Client: The target is an archaeal HK97 gp10 family phage protein, with this sequence: MVKQISLDAWQVKHLTDLLAKGSEAATKTGRPIVLYRQTVEEENDCYEEIVCTITDGYVIEQTVTSGGVLPPSFGQQRVFAVEKYPQELLKKSRDRFLELIDLLEEQLG

The starting nanobody, numbered sequentially along its chain, is: EVQLVESGGGLVQPGGSLRLSCAASGFFSIQDAMSWVRQAPGKGLEWVATIIELLQRIDYVDSVKGRFTISRDNAKKSLYLQMNSLRAEDTAVYYCAKGRITNGGFNYDYRGQGTLVTVSS

Predicted structure:
Amino acid sequence: MVKQISLDAWQVKHLTDLLAKGSEAATKTGRPIVLYRQTVEEENDCYEEIVCTITDGYVIEQTVTSGGVLPPSFGQQRVFAVEKYPQELLKKSRDRFLELIDLLEEQLG
Amino acid sequence: EVQLVESGGGLVQPGGSLRLSCAASGFFSIQDAMSWVRQAPGKGLEWVATIIELLQRIDYVDSVKGRFTISRDNAKKSLYLQMNSLRAEDTAVYYCAKGRITNGGFNYDYRGQGTLVTVSS
């Protein structure tokens, strides 16, 4: 119990530091870093996708729909400060949390 | 306040290529969605392509997929449309447009004067 709690706190701090590096990198290059993409719904060649990106001190989760002859339309947006996102992600999915650490260590580290 | 200036249009034969440019003055953010739209003679506006730098996402209308490529250069505040394998039905005035991502939709906030592309034998 104590080791697991201590490990989670360390991993939250570690991911926070990685996201801060990612935010700085995105600012320097002028390009956001995509943290993940997920297809939510697919119907008649129309896609609904959640895209999670980091830029300028924020993590943004944005739902986007596209297809056919119409421009993309935007659904729900969720915005997190970099320092708050790791805890929120850990609550939702430990697997996604750990995968993101691996991704950012490879890209930034 | 924001000005968009399109250029690069002209007369070209079917199968030919053109590269359109759009120069922006003033505000130009990665959070802006940038689009190309076009208007054929006597027709309404048709969306062509959108690039959303924040999401690293590009979308095209089905009729131009594989032939047109949208890109942007944030340092130069410029948007581009590379048009290959042009067809007569691509004849139109091409406009660039800027909008911000918002919950509930995307709307074109501004467009320039346009640049004419004529595809004819």

Consultant: Every structure and binding verdict here comes from computation rather than experiment.

Client: The first trial edits the binder from L to I at position 54, in CDR2, where L54 rests against target I60. Is it predicted to bind more strongly?

Consultant: No, it appears to bind more weakly. I54 touches target P32 and T55 and forms a backbone hydrogen bond to T53, but leaves I60. Branching nearer the backbone may fit this spot poorly.

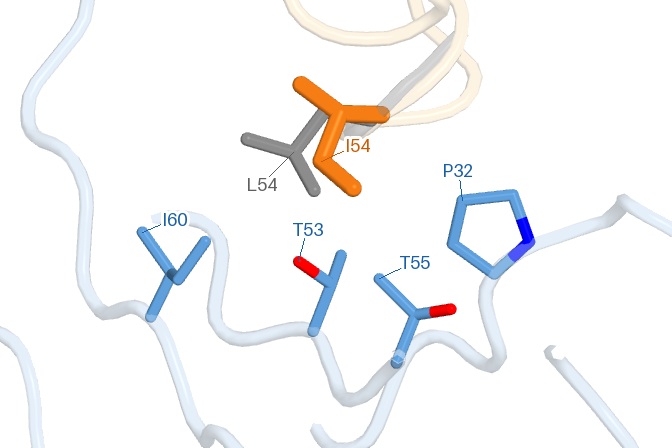
L to I at position 54, with the old side chain gray, the new one orange, and target P32, T53, T55 and I60 blue. In every panel, a dashed line is a polar contact in that particular model; only those that persist from model to model count as bonds in the text.

Client: In CDR3, T102 only grazes target F74. Does T to M at position 102 improve predicted binding?

Consultant: No, it is on a par. M102 also just brushes F74, so the extra length seems to find no use.

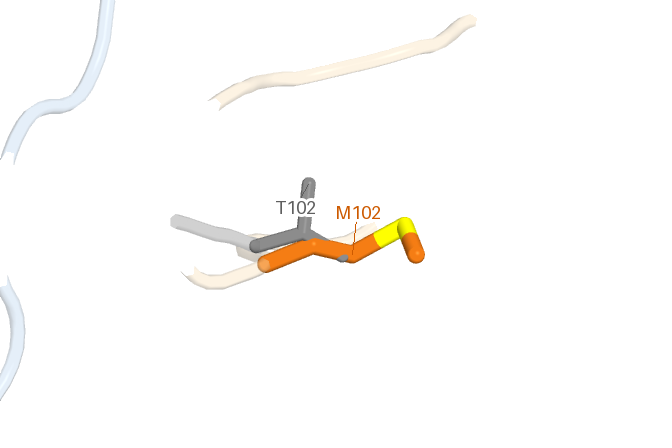
T to M at position 102, with no target residue near enough to draw.

Client: In CDR2, D59 lies against target P72. Is D to W at position 59 a help, a hindrance or neither?

Consultant: Neither, in the predictions. W59 keeps P72, reaches target V64 and hydrogen bonds to S66. Binder R57 loses those same two partners, so the gain and loss may cancel.

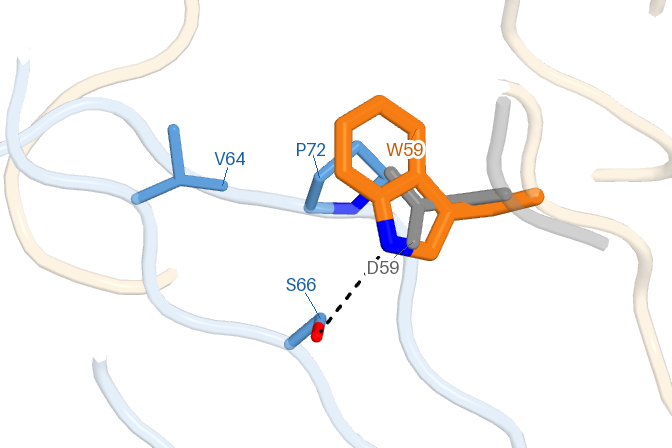
D to W at position 59, with target V64, S66 and P72.

Client: Next come Q to V at position 56 and T to P at position 102. Q56, in CDR2, touches target V34 and hydrogen bonds to the P32 backbone, while T102 skims target F74. Harmful or helpful?

Consultant: Helpful, as modelled, making this the best design so far. V56 sits against target P32 and V34 and keeps a backbone hydrogen bond to R37. P102 meets target Q77, and binder I52 gains target P72. Valine plausibly suits its nonpolar neighbours, but this trial cannot separate the edits.

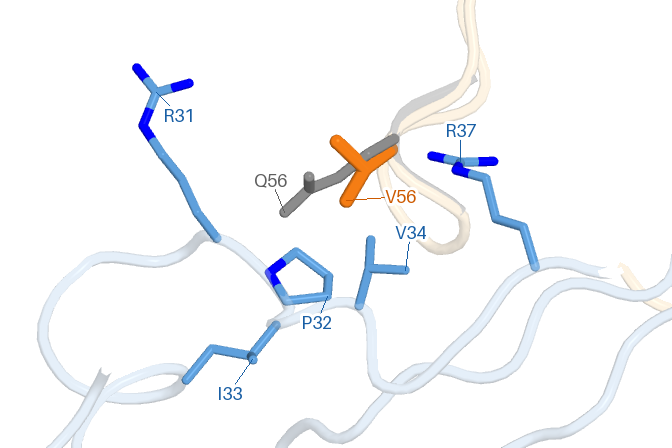
Q to V at position 56, with target R31, P32, I33, V34 and R37.

Client: D59 touches target P72, and P102 target Q77. With D to S at position 59 and P to T at position 102, does the binder hold on as well?

Consultant: No, it is predicted to hold on less well. S59 hardly reaches P72, and T102 gives up Q77. Either loss could be responsible.

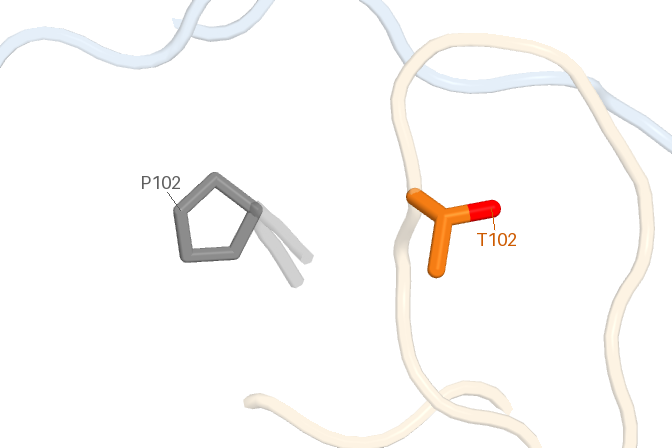
P to T at position 102, with the old binder laid onto the new pose and no target residue near enough to draw.

Client: I30, in CDR1, brushes target G30 and P32; I52, in CDR2, contacts target P72 and F74. Do I to P at position 30 and I to L at position 52 give a better predicted binder?

Consultant: No, predicted worse. P30 has no stable contact, L52 keeps both partners, and binder I101 and P102 lose target Q62 and Q77 respectively. Either edit might be shifting CDR3.

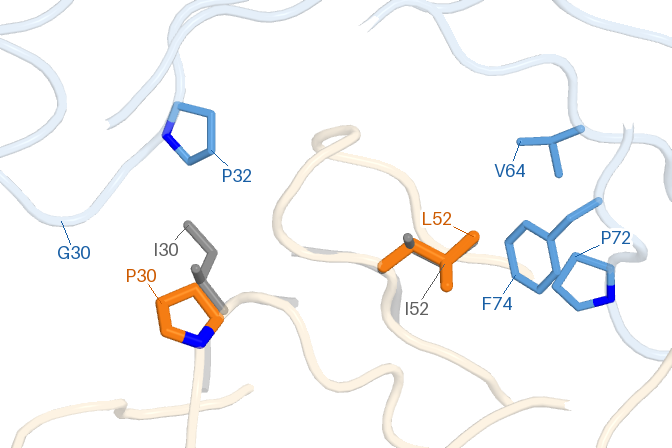
I to L at position 52 and I to P at position 30, with target G30, P32, P72 and F74.

Client: R57, in CDR2, forms a salt bridge with target E49, touches V64 and hydrogen bonds to S66. Is R to G at position 57 predicted to strengthen binding?

Consultant: No, it appears far weaker, and the binder cannot be placed reliably. Glycine has no side chain to supply charge or reach, which suggests that R57 is an anchor.

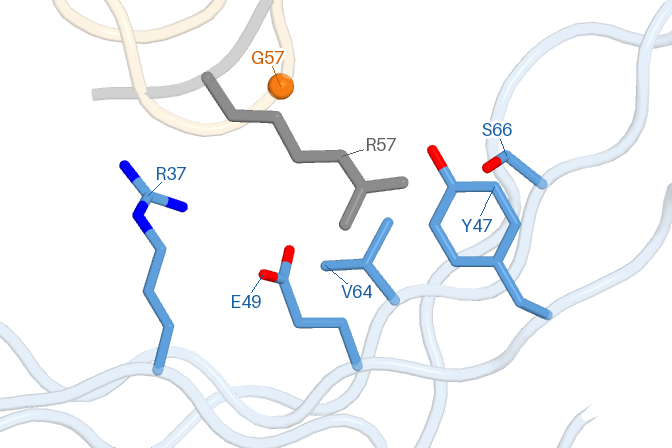
R to G at position 57, laid onto the earlier design's pose, with target E49, V64 and S66.

Client: T50 and D59, in CDR2, both touch target P72. Do T to Y at position 50 and D to I at position 59 improve on the best design so far?

Consultant: No, computed binding declines. Y50 covers target P71 and P72, but I59 scarcely reaches P72 and framework W47 loses it. Binder R57 also loses target V64 and S66 and sits near the like-charged R37. Tyrosine may crowd its neighbours, though neither edit is isolated.

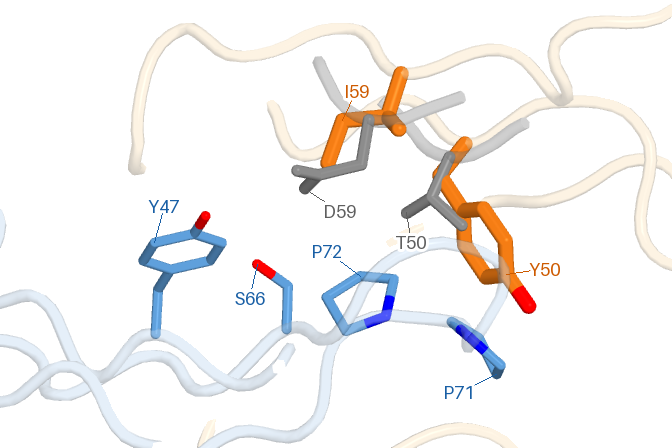
T to Y at position 50 and D to I at position 59, with target S66, P71 and P72.

Client: L55, in CDR2, nestles against target V51 and Q62, with a backbone hydrogen bond to R37. What is your verdict on L to M at position 55?

Consultant: A predicted hindrance. M55 keeps all of that and adds target V64, so the contacts do not explain the result.

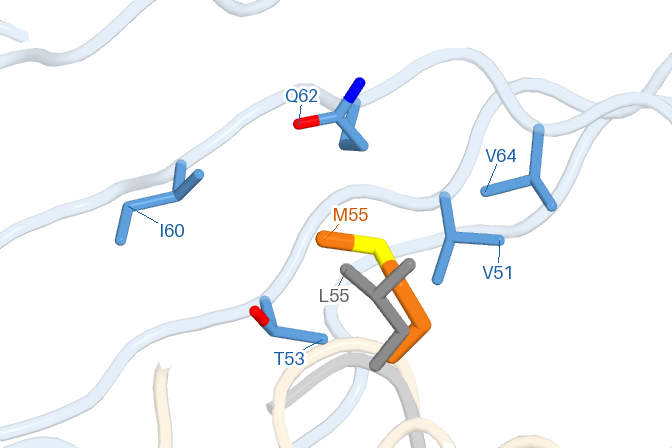
L to M at position 55, with target V51, Q62 and V64.

Client: P102 leans on target Q77. Is P to S at position 102 harmful or helpful?

Consultant: Helpful, by prediction, and this becomes the best design so far. S102 makes no lasting contact itself. However, binder Q31 hydrogen bonds to target Q77, binder L55 reaches target V64, and binder G104 regains its starting backbone hydrogen bond with target F74. Removing the rigid proline may let CDR3 settle.

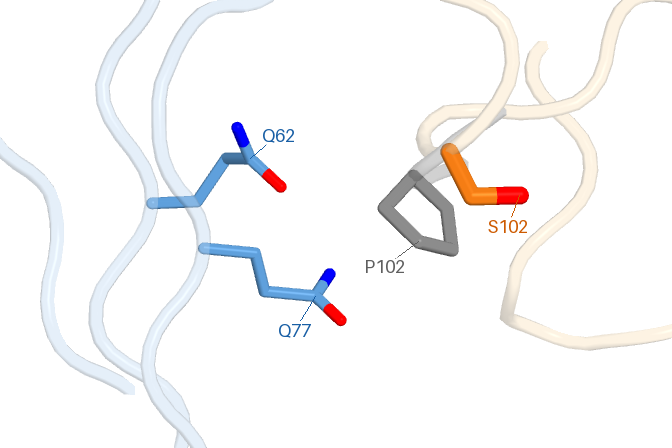
P to S at position 102, with target Q62 and Q77.

Client: V56 contacts target P32 and V34. After V to Q at position 56, does the binder hold on as well?

Consultant: No, its modelled hold is weaker. Q56 hydrogen bonds to the P32 backbone again, and binder E53 gains a salt bridge with target R31. Those gains may not repay the cost of taking polar groups out of water. This single edit supports keeping valine.

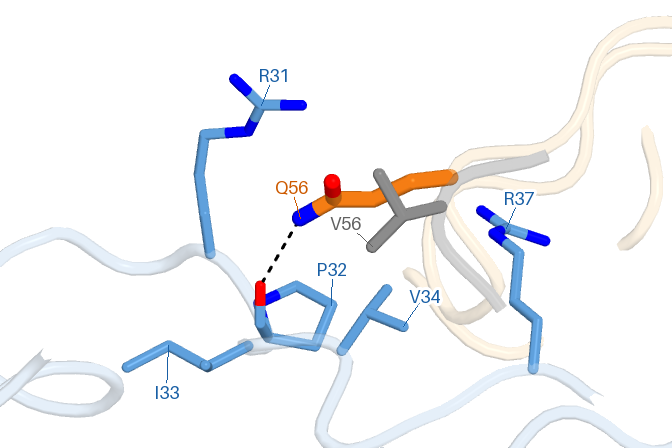
V to Q at position 56, with target R31, P32, V34 and R37.

Client: L55 touches target V51, Q62 and V64, and G104 pairs with the backbone of target F74. Do L to W at position 55 and G to I at position 104 make a better predicted binder?

Consultant: No, predicted far worse, with no dependable binding arrangement. Tryptophan may be too bulky, or isoleucine may distort CDR3.

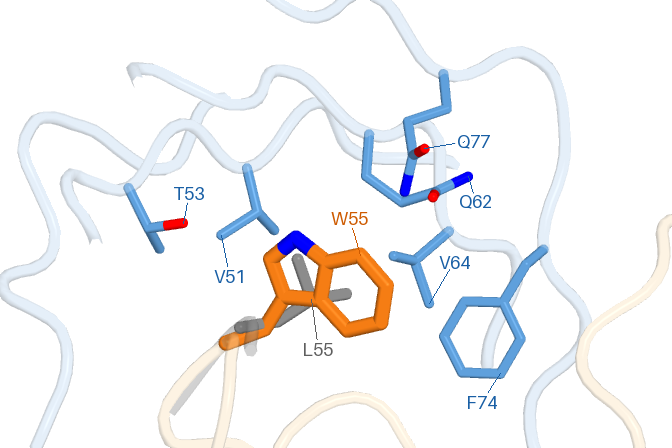
L to W at position 55, with target V51, Q62, V64 and F74.

Client: A33, in CDR1, makes only glancing contact with target F74. Is A to Y at position 33 predicted to strengthen binding?

Consultant: Yes, it appears stronger, and Y33 joins the best design so far. Its ring lies against F74, probably filling space that alanine leaves empty. Binder N103 and F106 also gain target G75 and P72 respectively, though binder I30 loses target T55.

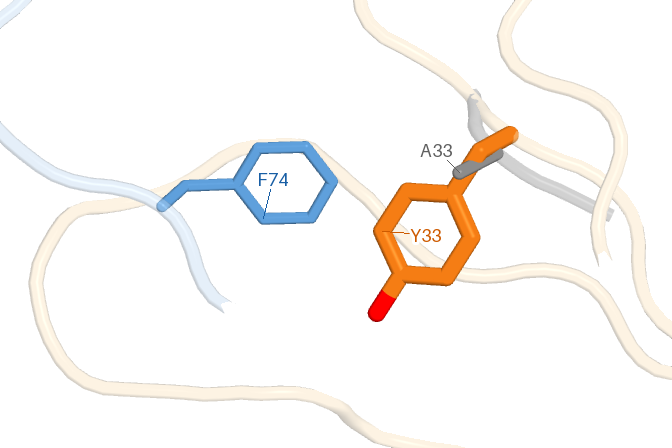
A to Y at position 33, with target F74.

Client: I30 now rests on target P32. Does I to R at position 30 improve predicted binding?

Consultant: No, it is on a par, so I30 stays. R30 trades P32 for target T55 and a salt bridge with D56, while binder N103 loses target G75. The exchange seems roughly even.

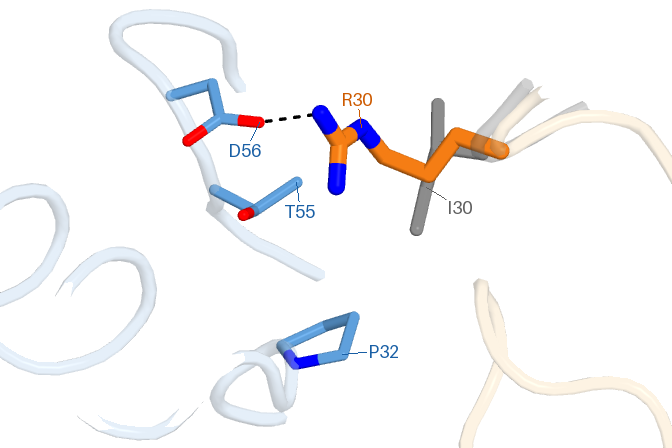
I to R at position 30, with target P32, T55 and D56.

Client: I52 touches target P72 and F74, and L54 target I60. What is the verdict on I to M at position 52 with L to Q at position 54?

Consultant: A large hindrance, as computed. Both positions keep their partners, but binder L55 loses target V51 and V64, and binder Q31 loses target Q77. A polar amide beside I60 may be unfavorable, although methionine could contribute too.

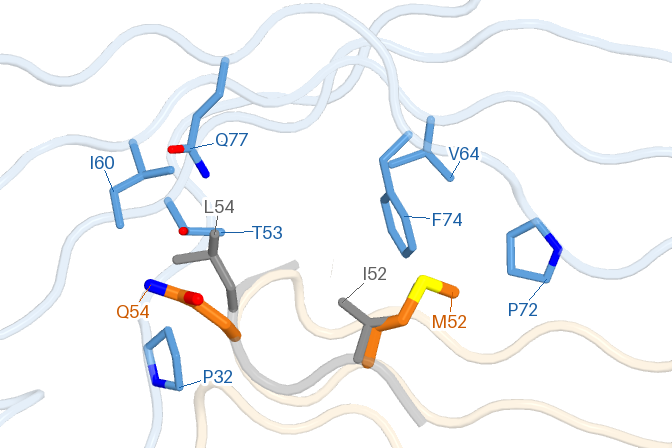
L to Q at position 54 and I to M at position 52, with target T53, I60, P72 and F74.

Client: F106, in CDR3, lies against target P71 and P72. Is F to W at position 106 harmful or helpful?

Consultant: Neither; the prediction is roughly neutral, and F106 stays. W106 has no persistent target contact, suggesting that this position contributes little.

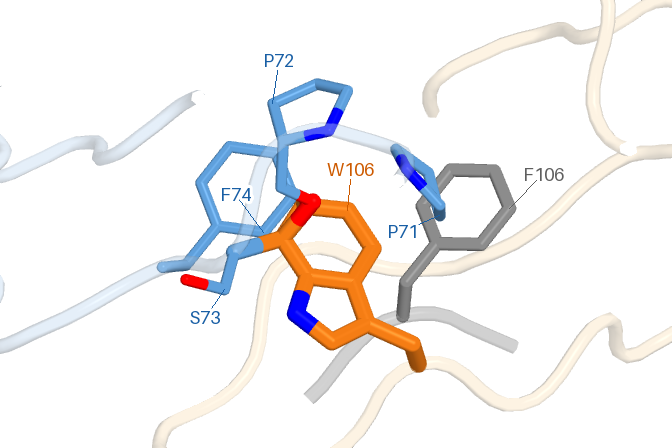
F to W at position 106, with target P71, P72, S73 and F74.

Client: L54 contacts target I60 and has a backbone hydrogen bond to T53. With L to N at position 54, does the binder hold on as well?

Consultant: No, it is predicted to hold on far less well. N54 keeps the hydrogen bond but loses I60, and losses elsewhere include binder G104's bond to target F74. Asparagine is probably too short and polar here.

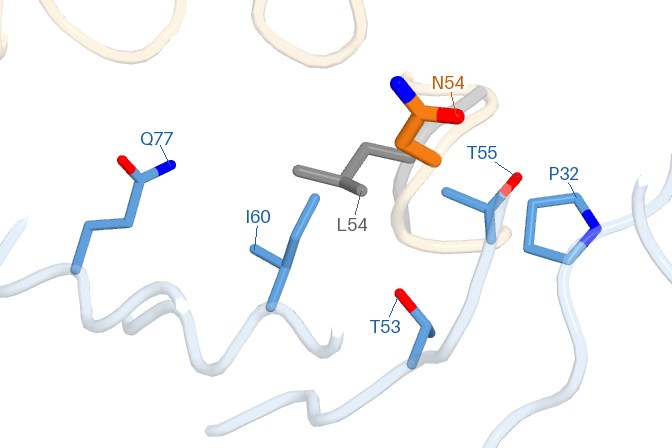
L to N at position 54, with target P32, T53, T55 and I60.

Client: Which design is best overall?

Consultant: The one carrying A to Y at position 33, Q to V at position 56 and T to S at position 102. It is predicted to bind far better than the start, with a confidently modelled interface: EVQLVESGGGLVQPGGSLRLSCAASGFFSIQDYMSWVRQAPGKGLEWVATIIELLVRIDYVDSVKGRFTISRDNAKKSLYLQMNSLRAEDTAVYYCAKGRISNGGFNYDYRGQGTLVTVSS

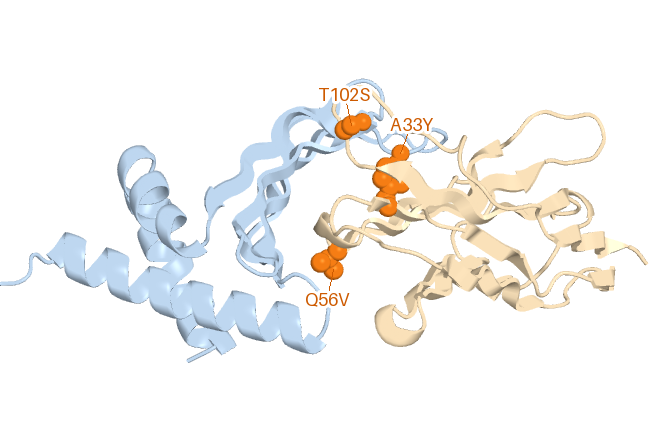
The final complex, with the target pale blue, the binder pale orange, and side chains that differ from the start as orange spheres.

Client: What does this target want from a binder?

Consultant: The predictions favor a CDR2 that lays well-fitting nonpolar side chains on the target's strands: L54 on target I60, L55 on target V51, Q62 and V64, and V56 on target V34. Beside them, the long, positive R57 reaches target E49 and S66.

The target's stretch from V69 to F74 is covered by binder W47, T50, I52, I101 and the aromatic Y33. In CDR3, serine is favored over proline at 102, with G104 pairing against the target backbone.

The predictions argue against removing R57's side chain, putting polar amides at 54 or 56, and even mild swaps such as isoleucine at 54 or methionine at 55. Extra bulk at 50, 55 or 104 is suspect, though it appears only in paired edits. A new contact offers no predicted advantage when, as with W59, it merely displaces a neighbour's.